Interviewer: One arginine on a target helix draws contacts from several parts of this binder. What are we looking at?

Designer: The target is a phosphoribosyltransferase domain-containing protein from Ereboglobus. The binder is a 67-residue minibinder made of helices. Structures and outcomes alike are computed, not measured: each call on binding rests on how a structure prediction model scored the interface.

Interviewer: Here are the two starting sequences.
Target: MTPLAFEMISARLRAWQFPGGIDGVVGIASGGVVPAALAAHQLGVGMRVIALNYRDEKNEPRHAEPVLLGSAPDLGAWKRVLLVDDVWVSGKSWRAARALLPETIEVLPFVMKGKVDFALISDINGCVMWPWKTYPQTE
Starting binder: MKTAEDYLREIARAVIRGRPKDEVLRELRDSPESELARPLAEFLYAWWEGASPEQRERAKRRYARPL

The two are predicted to dock like this:
Amino acid sequence: MTPLAFEMISARLRAWQFPGGIDGVVGIASGGVVPAALAAHQLGVGMRVIALNYRDEKNEPRHAEPVLLGSAPDLGAWKRVLLVDDVWVSGKSWRAARALLPETIEVLPFVMKGKVDFALISDINGCVMWPWKTYPQTE
Amino acid sequence: MKTAEDYLREIARAVIRGRPKDEVLRELRDSPESELARPLAEFLYAWWEGASPEQRERAKRRYARPL
Repeated sequence: MTPLAFEMISARLRAWQFPGGIDGVVGIASGGVVPAALAAHQLGVGMRVIALNYRDEKNEPRHAEPVLLGSAPDLGAWKRVLLVDDVWVSGKSWRAARALLPETIEVLPFVMKGKVDFALISDINGCVMWPWKTYPQTE
Repeated sequence: MKTAEDYLREIARAVIRGRPKDEVLRELRDSPESELARPLAEFLYAWWEGASPEQRERAKRRYARPL
């Protein structure tokens, strides 16, 4: 796994060209929460969180589709939102979260890593270690 | 209980007001959501250090509230 530094991510984010007209940011918990907060800060807009659970402890789907954990966020008068996750592999989690948000809202993707043009990091193969996550360390 | 947006607002205001990072991190150490709040503080201080004047003005407009 490739460890990532706070400073590298911060520099890329400061240079990132977000779509215009974003009213707010929604992060897909839990991996998308910090990324969403950073995007919201850079865009100068508010943020919300949507939580899903579709994997068990063995990383197998618990359900045929992801299910909402808790309530869907209240987006108020937002018309154009950025929906943020940490990693895009197939986009399944992103599309599941999109489906739980109102269809009348324009929703645009942003991820920290993936082989897509809306990924902050598209030039690192394999798994990464996010500087904000704790990875198992045994005493 | 604070949300991610609550922490973002509080920390962004601290950064904009020029509070020392170590002071803010110390206050967040005992927060129930320290695993969220600490990384936000690290990023927001680093972001501010590298931000353009335009980016800093946008953040000030977002988070500057009267006393």
Which residues make up the site?

Designer: The arginine is the target's Arg14. In the starting model, the binder's third helix reaches it through the backbone at Ala46 and Gly50 and through the side chain of Trp47, while Gln55 on helix 4 hydrogen-bonds to its backbone. Beside it lies a greasy patch on the target, with Phe6, Ile9, Leu38 and Trp132, covered mostly by the binder's Phe43. On the other side, the binder's Glu5 pairs with the target's Arg48, and its Arg62 lies against Gly44 and Val45.

Interviewer: Start in the greasy patch, on helix 3. What does Phe43Lys do?

Designer: It is predicted to be severely damaging, so the starting design remains the current lead. Phe43 touches the target's Phe6, Ile9, Ser10, Leu38, Pro131 and Trp132. With lysine, the model no longer settles on an interface it trusts. A likely reason is that a charged side chain is poorly suited to such nonpolar surroundings.

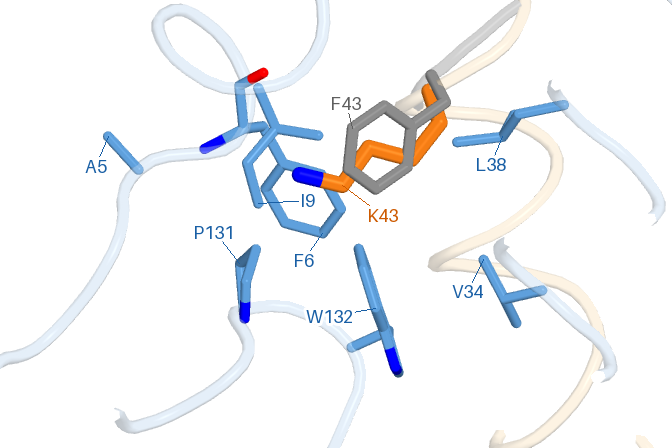
Close-up of Phe43Lys laid onto the earlier design's pose, with the old side chain gray, the new one orange and the target's Ala5, Phe6, Ile9, Val34, Leu38, Pro131 and Trp132 blue. Each close-up shows one of several predicted models, with close polar atoms joined by dashes; the text counts only contacts that most of the models share.

Interviewer: Next is Pro39Ile, near the start of the same helix. How does it fare?

Designer: It is predicted to be tolerated, with no real change, and the current lead stays put. Pro39 rests against the target's Trp132. Isoleucine keeps that contact and adds Val34. Both side chains are nonpolar, which probably lets one stand in for the other.

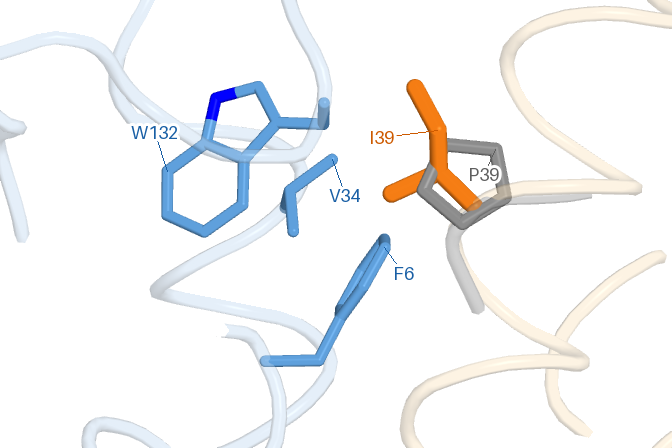
Close-up of Pro39Ile with the target's Phe6, Val34 and Trp132.

Interviewer: Moving to helix 4, what about Arg62His?

Designer: That edit is computed to be favorable, and it becomes the current lead. Arg62 lies against the target's Gly44 and Val45. His62 keeps both neighbors and its side chain also hydrogen-bonds to the backbone of Gly44. That extra polar contact may account for the gain. Elsewhere, the binder's Glu5 now touches Gly46, and Tyr63 hydrogen-bonds to His41.

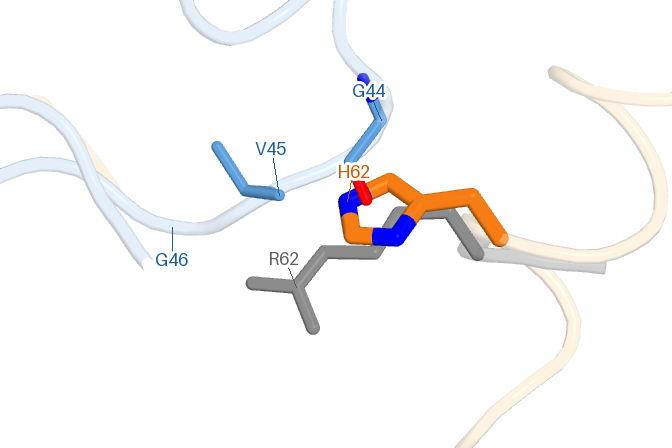
Close-up of Arg62His with the target's Gly44, Val45 and Gly46.

Interviewer: The next design carries two edits on helix 3, Phe43Leu + Ala46Ile. What is the verdict?

Designer: A predicted gain, so both edits join the current lead. Leu43 touches fewer residues than Phe43 did: it keeps the target's Phe6 and Leu38, picks up Trp132, and gives up Ile9, Ser10 and Leu13. Ala46 only grazes the target, whereas Ile46 rests against Phe6, Glu7 and Ser10, with its backbone hydrogen-bonded to Arg14. Perhaps the larger residue at 46 makes up for the smaller one at 43, but the pair was tested together, so neither edit can claim the credit.

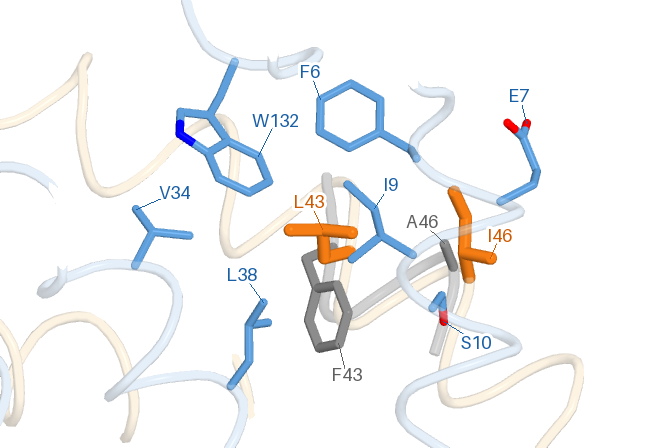
Close-up of Phe43Leu + Ala46Ile with the target's Phe6, Glu7, Ile9, Ser10, Val34, Leu38 and Trp132.

Interviewer: One residue along from 43 sits Leu44. What happens with Leu44Lys?

Designer: Predicted affinity is far lower, and the current lead is unchanged. Leu44 sits against the target's His41. Once it is lysine, the model finds no interface it can place with confidence. Swapping a nonpolar side chain for a charged one is the plausible culprit.

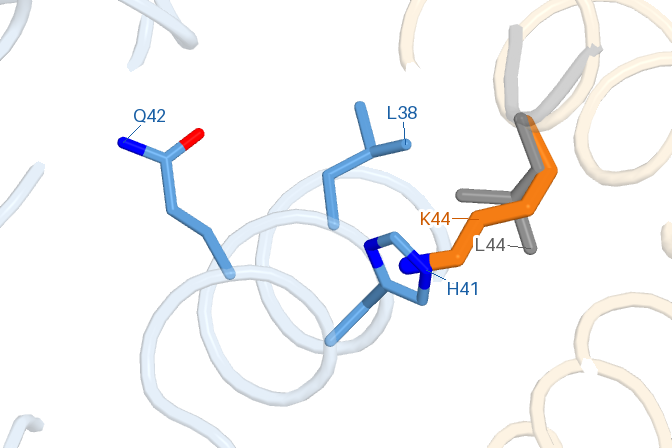
Close-up of Leu44Lys laid onto the earlier design's pose, with the target's Leu38, His41 and Gln42.

Interviewer: Back to position 39, this time with Pro39Ser. Does that hold up?

Designer: No, it is predicted to destabilize the complex, and the edit is dropped. Ser39 still touches the target's Trp132, but contacts nearby disappear: the binder's Leu36 leaves Val33, Leu40 leaves Ala37, and Glu5 leaves Gly46. Serine is small and polar, so it probably offers the tryptophan less than proline or isoleucine does.

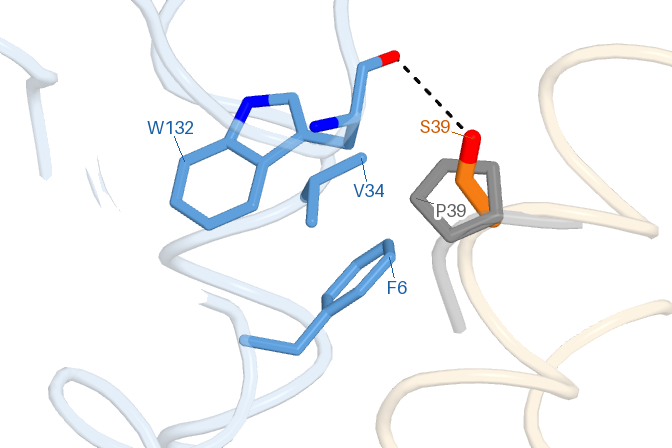
Close-up of Pro39Ser with the target's Phe6, Val34 and Trp132.

Interviewer: And a gentler change at position 44, Leu44Val?

Designer: It is computed to be strongly unfavorable, so leucine stays in the current lead. Val44 still touches the target's His41, yet Leu36 loses Val33 and Leu40 loses Ala37. Valine is nonpolar too, so greasiness alone doesn't seem to be enough here; its smaller size may leave the helix less well seated.

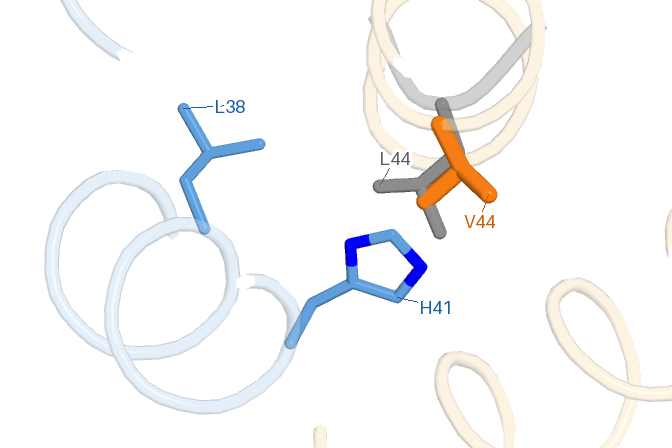
Close-up of Leu44Val with the target's Leu38 and His41.

Interviewer: Gln55 on helix 4 is one of the residues that reach Arg14. What is the effect of Gln55Ser?

Designer: A large predicted loss, and the current lead keeps its glutamine. The side chain of Gln55 hydrogen-bonds to the backbone of the target's Arg14. With serine there, the model gives no interface worth trusting. Serine is also polar but shorter, so it may simply fail to reach.

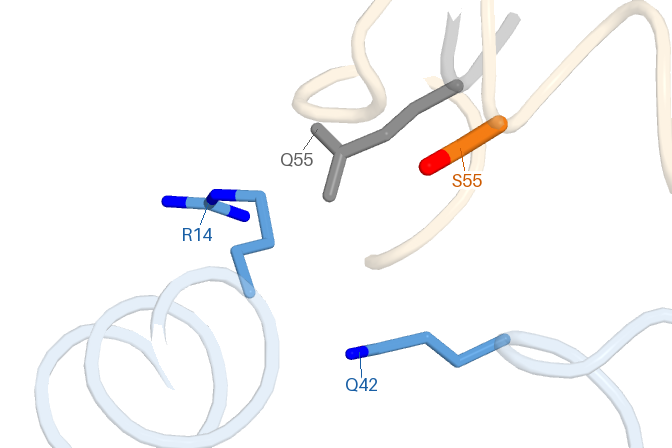
Close-up of Gln55Ser with the target's Arg14 and Gln42.

Interviewer: Position 43 now holds leucine. What does Leu43Phe do, with Ile46 still in place?

Designer: It is predicted to be severely damaging, and Leu43 stays. The contact list doesn't readily explain this: Phe43 touches the target's Phe6, Ile9, Ser10, Leu13 and Leu38, more residues than leucine does, though it loses Trp132. Around it, Glu5 loses Gly46 and its hydrogen bond to the backbone of Met47, and Leu36 loses Val33. One guess is that the bulky ring crowds its surroundings now that residue 46 is larger. At least this design isolates one point: with Ile46 present, leucine is much preferred at 43.

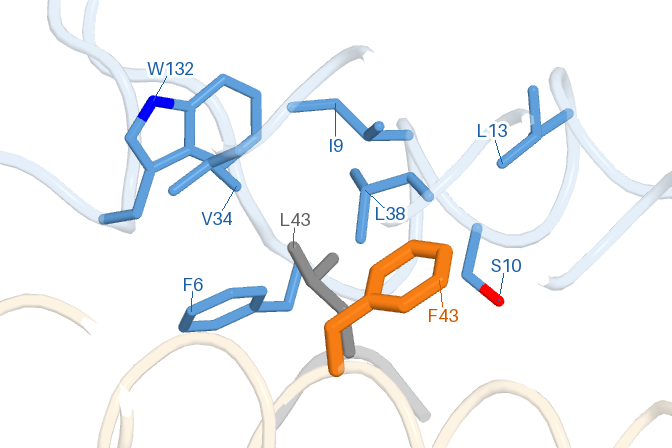
Close-up of Leu43Phe with the target's Phe6, Ile9, Ser10, Leu13, Val34, Leu38 and Trp132.

Interviewer: Another pair comes next, Glu5Asp + Gly50Asp, on helices 1 and 3. Where does it land?

Designer: Level with the current lead, which therefore stands; the pair is predicted to be tolerated. Asp5 keeps the target's Met47 but loses the salt bridge with Arg48 and the contact with Gly46. Asp50 gives up a backbone hydrogen bond to Arg14 and gains a salt bridge with it. One salt bridge may offset the other, though the two edits can't be judged separately.

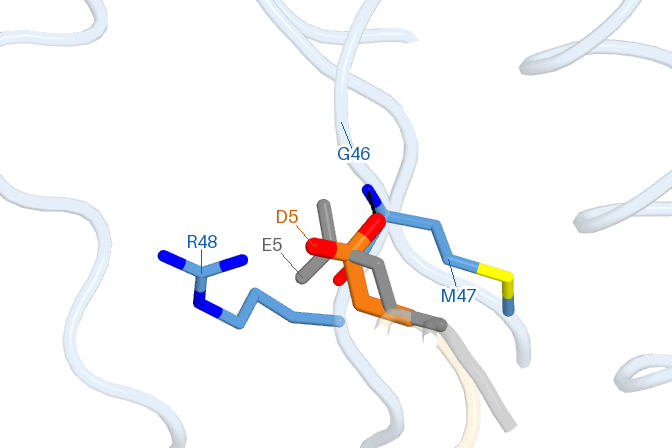
Close-up of Glu5Asp, from the design that also carries Gly50Asp, with the target's Gly46, Met47 and Arg48.

Interviewer: What about Arg58Thr, on helix 4?

Designer: It is predicted to be advantageous and is carried forward into the current lead. The contacts don't say why. Arg58 only grazes the target's Gln42 and Leu43, and Thr58 does little more, adding a light touch on Gly44. Meanwhile Ala4 loses Met47 and Glu5 loses Gly46. Losing a long, charged side chain at the edge of the contact may help, but that is a tentative reading.

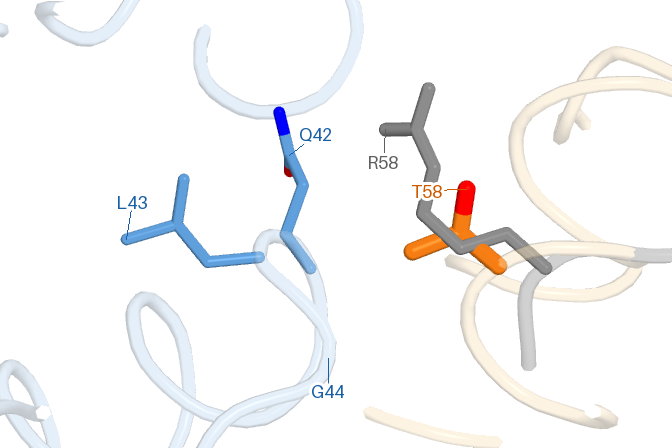
Close-up of Arg58Thr with the target's Gln42, Leu43 and Gly44.

Interviewer: Position 50 comes up again, now as Gly50Lys alone. What is the result?

Designer: Predicted affinity is lower, so glycine remains. Lys50 lies against the target's Arg14, but the backbone hydrogen bonds to that arginine from positions 50 and 46 both vanish. Two positive charges side by side would be expected to repel, which also fits with aspartate being accepted here as part of a pair.

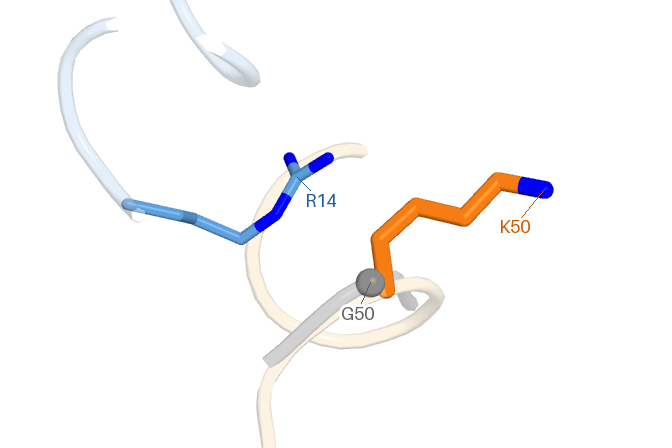
Close-up of Gly50Lys with the target's Arg14.

Interviewer: And Ile46His, at one of the positions edited earlier?

Designer: No meaningful change; it is predicted to be tolerated, and the current lead keeps isoleucine. His46 still touches the target's Phe6 and Glu7 and still hydrogen-bonds to Arg14 through its backbone, but loses Ser10. Nearby contacts shift both ways: Leu43 gains Ile9, while His62 loses its hydrogen bond to Gly44. Histidine's ring probably fills enough of the same space.

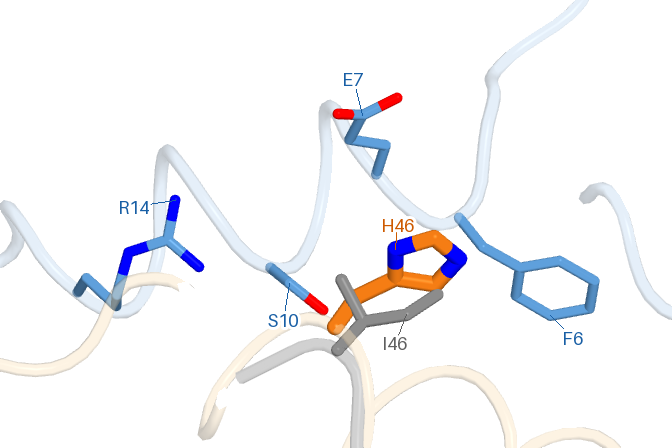
Close-up of Ile46His with the target's Phe6, Glu7, Ser10 and Arg14.

Interviewer: The next design combines Trp47Leu + His62Gly, on helices 3 and 4. How does it do?

Designer: Very poorly: it is predicted to strongly destabilize the complex, and the current lead holds. Trp47 touches the target's Arg14, His41 and Gln42 and hydrogen-bonds to Gln42. His62 covers Gly44 and Val45. With both replaced, no interface is modelled with confidence. Each edit removes a ring that contacts the target, so either could be to blame.

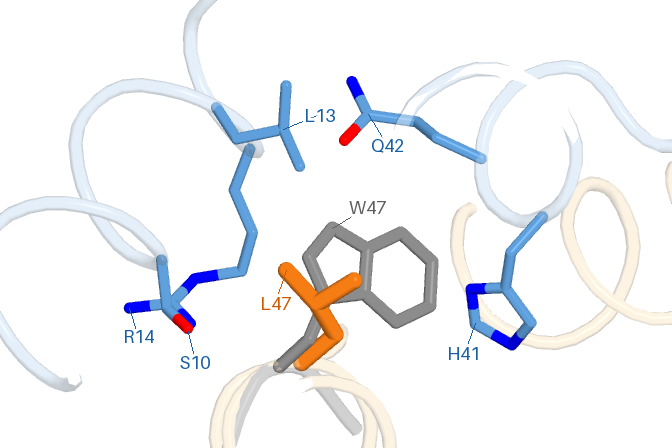
Close-up of Trp47Leu, from the design that also carries His62Gly, laid onto the earlier design's pose with the target's Ser10, Leu13, Arg14, His41 and Gln42.

Interviewer: Then Glu5Lys + Leu40Gln, on helices 1 and 3?

Designer: This pair is computed to be highly unfavorable and goes no further. Glu5 touches the target's Met47 and forms a salt bridge with Arg48; Leu40 rests against Ala37. Neither contact survives in a pose the model trusts. Lysine would face Arg48 with a like charge, and glutamine brings polarity to a nonpolar contact, but the design doesn't show which matters more.

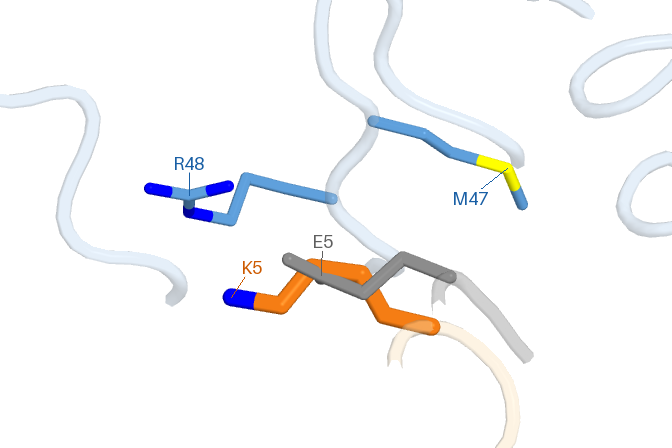
Close-up of Glu5Lys, from the design that also carries Leu40Gln, with the target's Met47 and Arg48.

Interviewer: Finally His62Gly by itself. What does that tell us?

Designer: A large predicted loss, and histidine stays. Gly62 keeps only a backbone-to-backbone hydrogen bond with the target's Gly44. Tyr63 and Leu8 both lose His41, and Ile46 loses Ser10. With no side chain, glycine can't cover this loop. Since this edit alone is so costly, the earlier pair says little about Trp47.

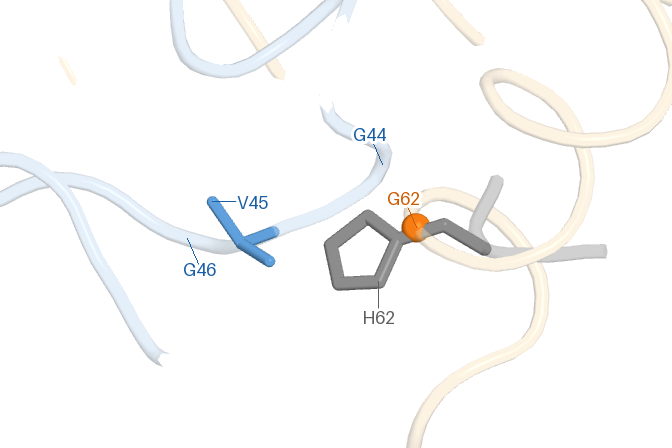
Close-up of His62Gly with the target's Gly44, Val45 and Gly46.

Interviewer: So which design ends up best?

Designer: The one carrying Arg62His, Phe43Leu, Ala46Ile and Arg58Thr. Its predicted affinity is far higher than the starting design's, and its interface is modelled with confidence.
Final binder: MKTAEDYLREIARAVIRGRPKDEVLRELRDSPESELARPLAELLYIWWEGASPEQRETAKRHYARPL

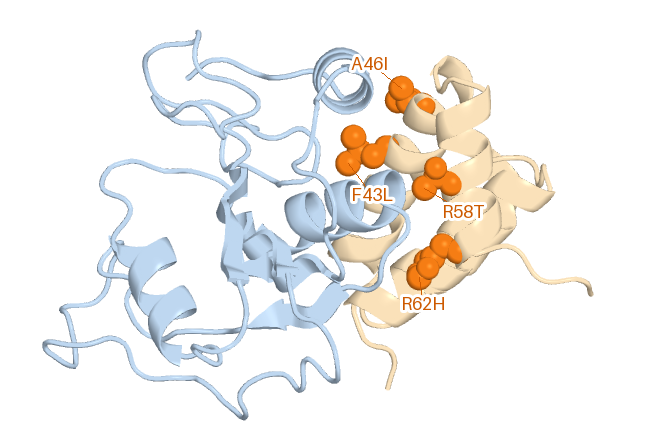
The whole final complex, with the target pale blue, the binder pale orange and the side chains that differ from the start shown as orange spheres.

Interviewer: What does this target want from a binder?

Designer: The predictions favor a nonpolar third helix against the patch around Phe6, Leu38 and Trp132. Position 43 wants leucine once 46 is isoleucine, and lysine failed there even in the starting design. Position 44 wants leucine specifically, since both lysine and the smaller valine are costly. Position 39 accepts proline or isoleucine but not serine, and 46 accepts isoleucine or histidine.

Around Arg14, keep glutamine at 55, and avoid positive charge at 50, where glycine works and aspartate is tolerated alongside Glu5Asp. By the Gly44 loop, position 62 needs a side chain: histidine is preferred to arginine, and glycine is poor. Threonine beats arginine at 58, for reasons the contacts leave open.

Some lessons stay provisional. Acidic residues at 5 suit the Arg48 side, but lysine there was tested only alongside Leu40Gln. Trp47 makes many contacts, yet its own importance was never isolated.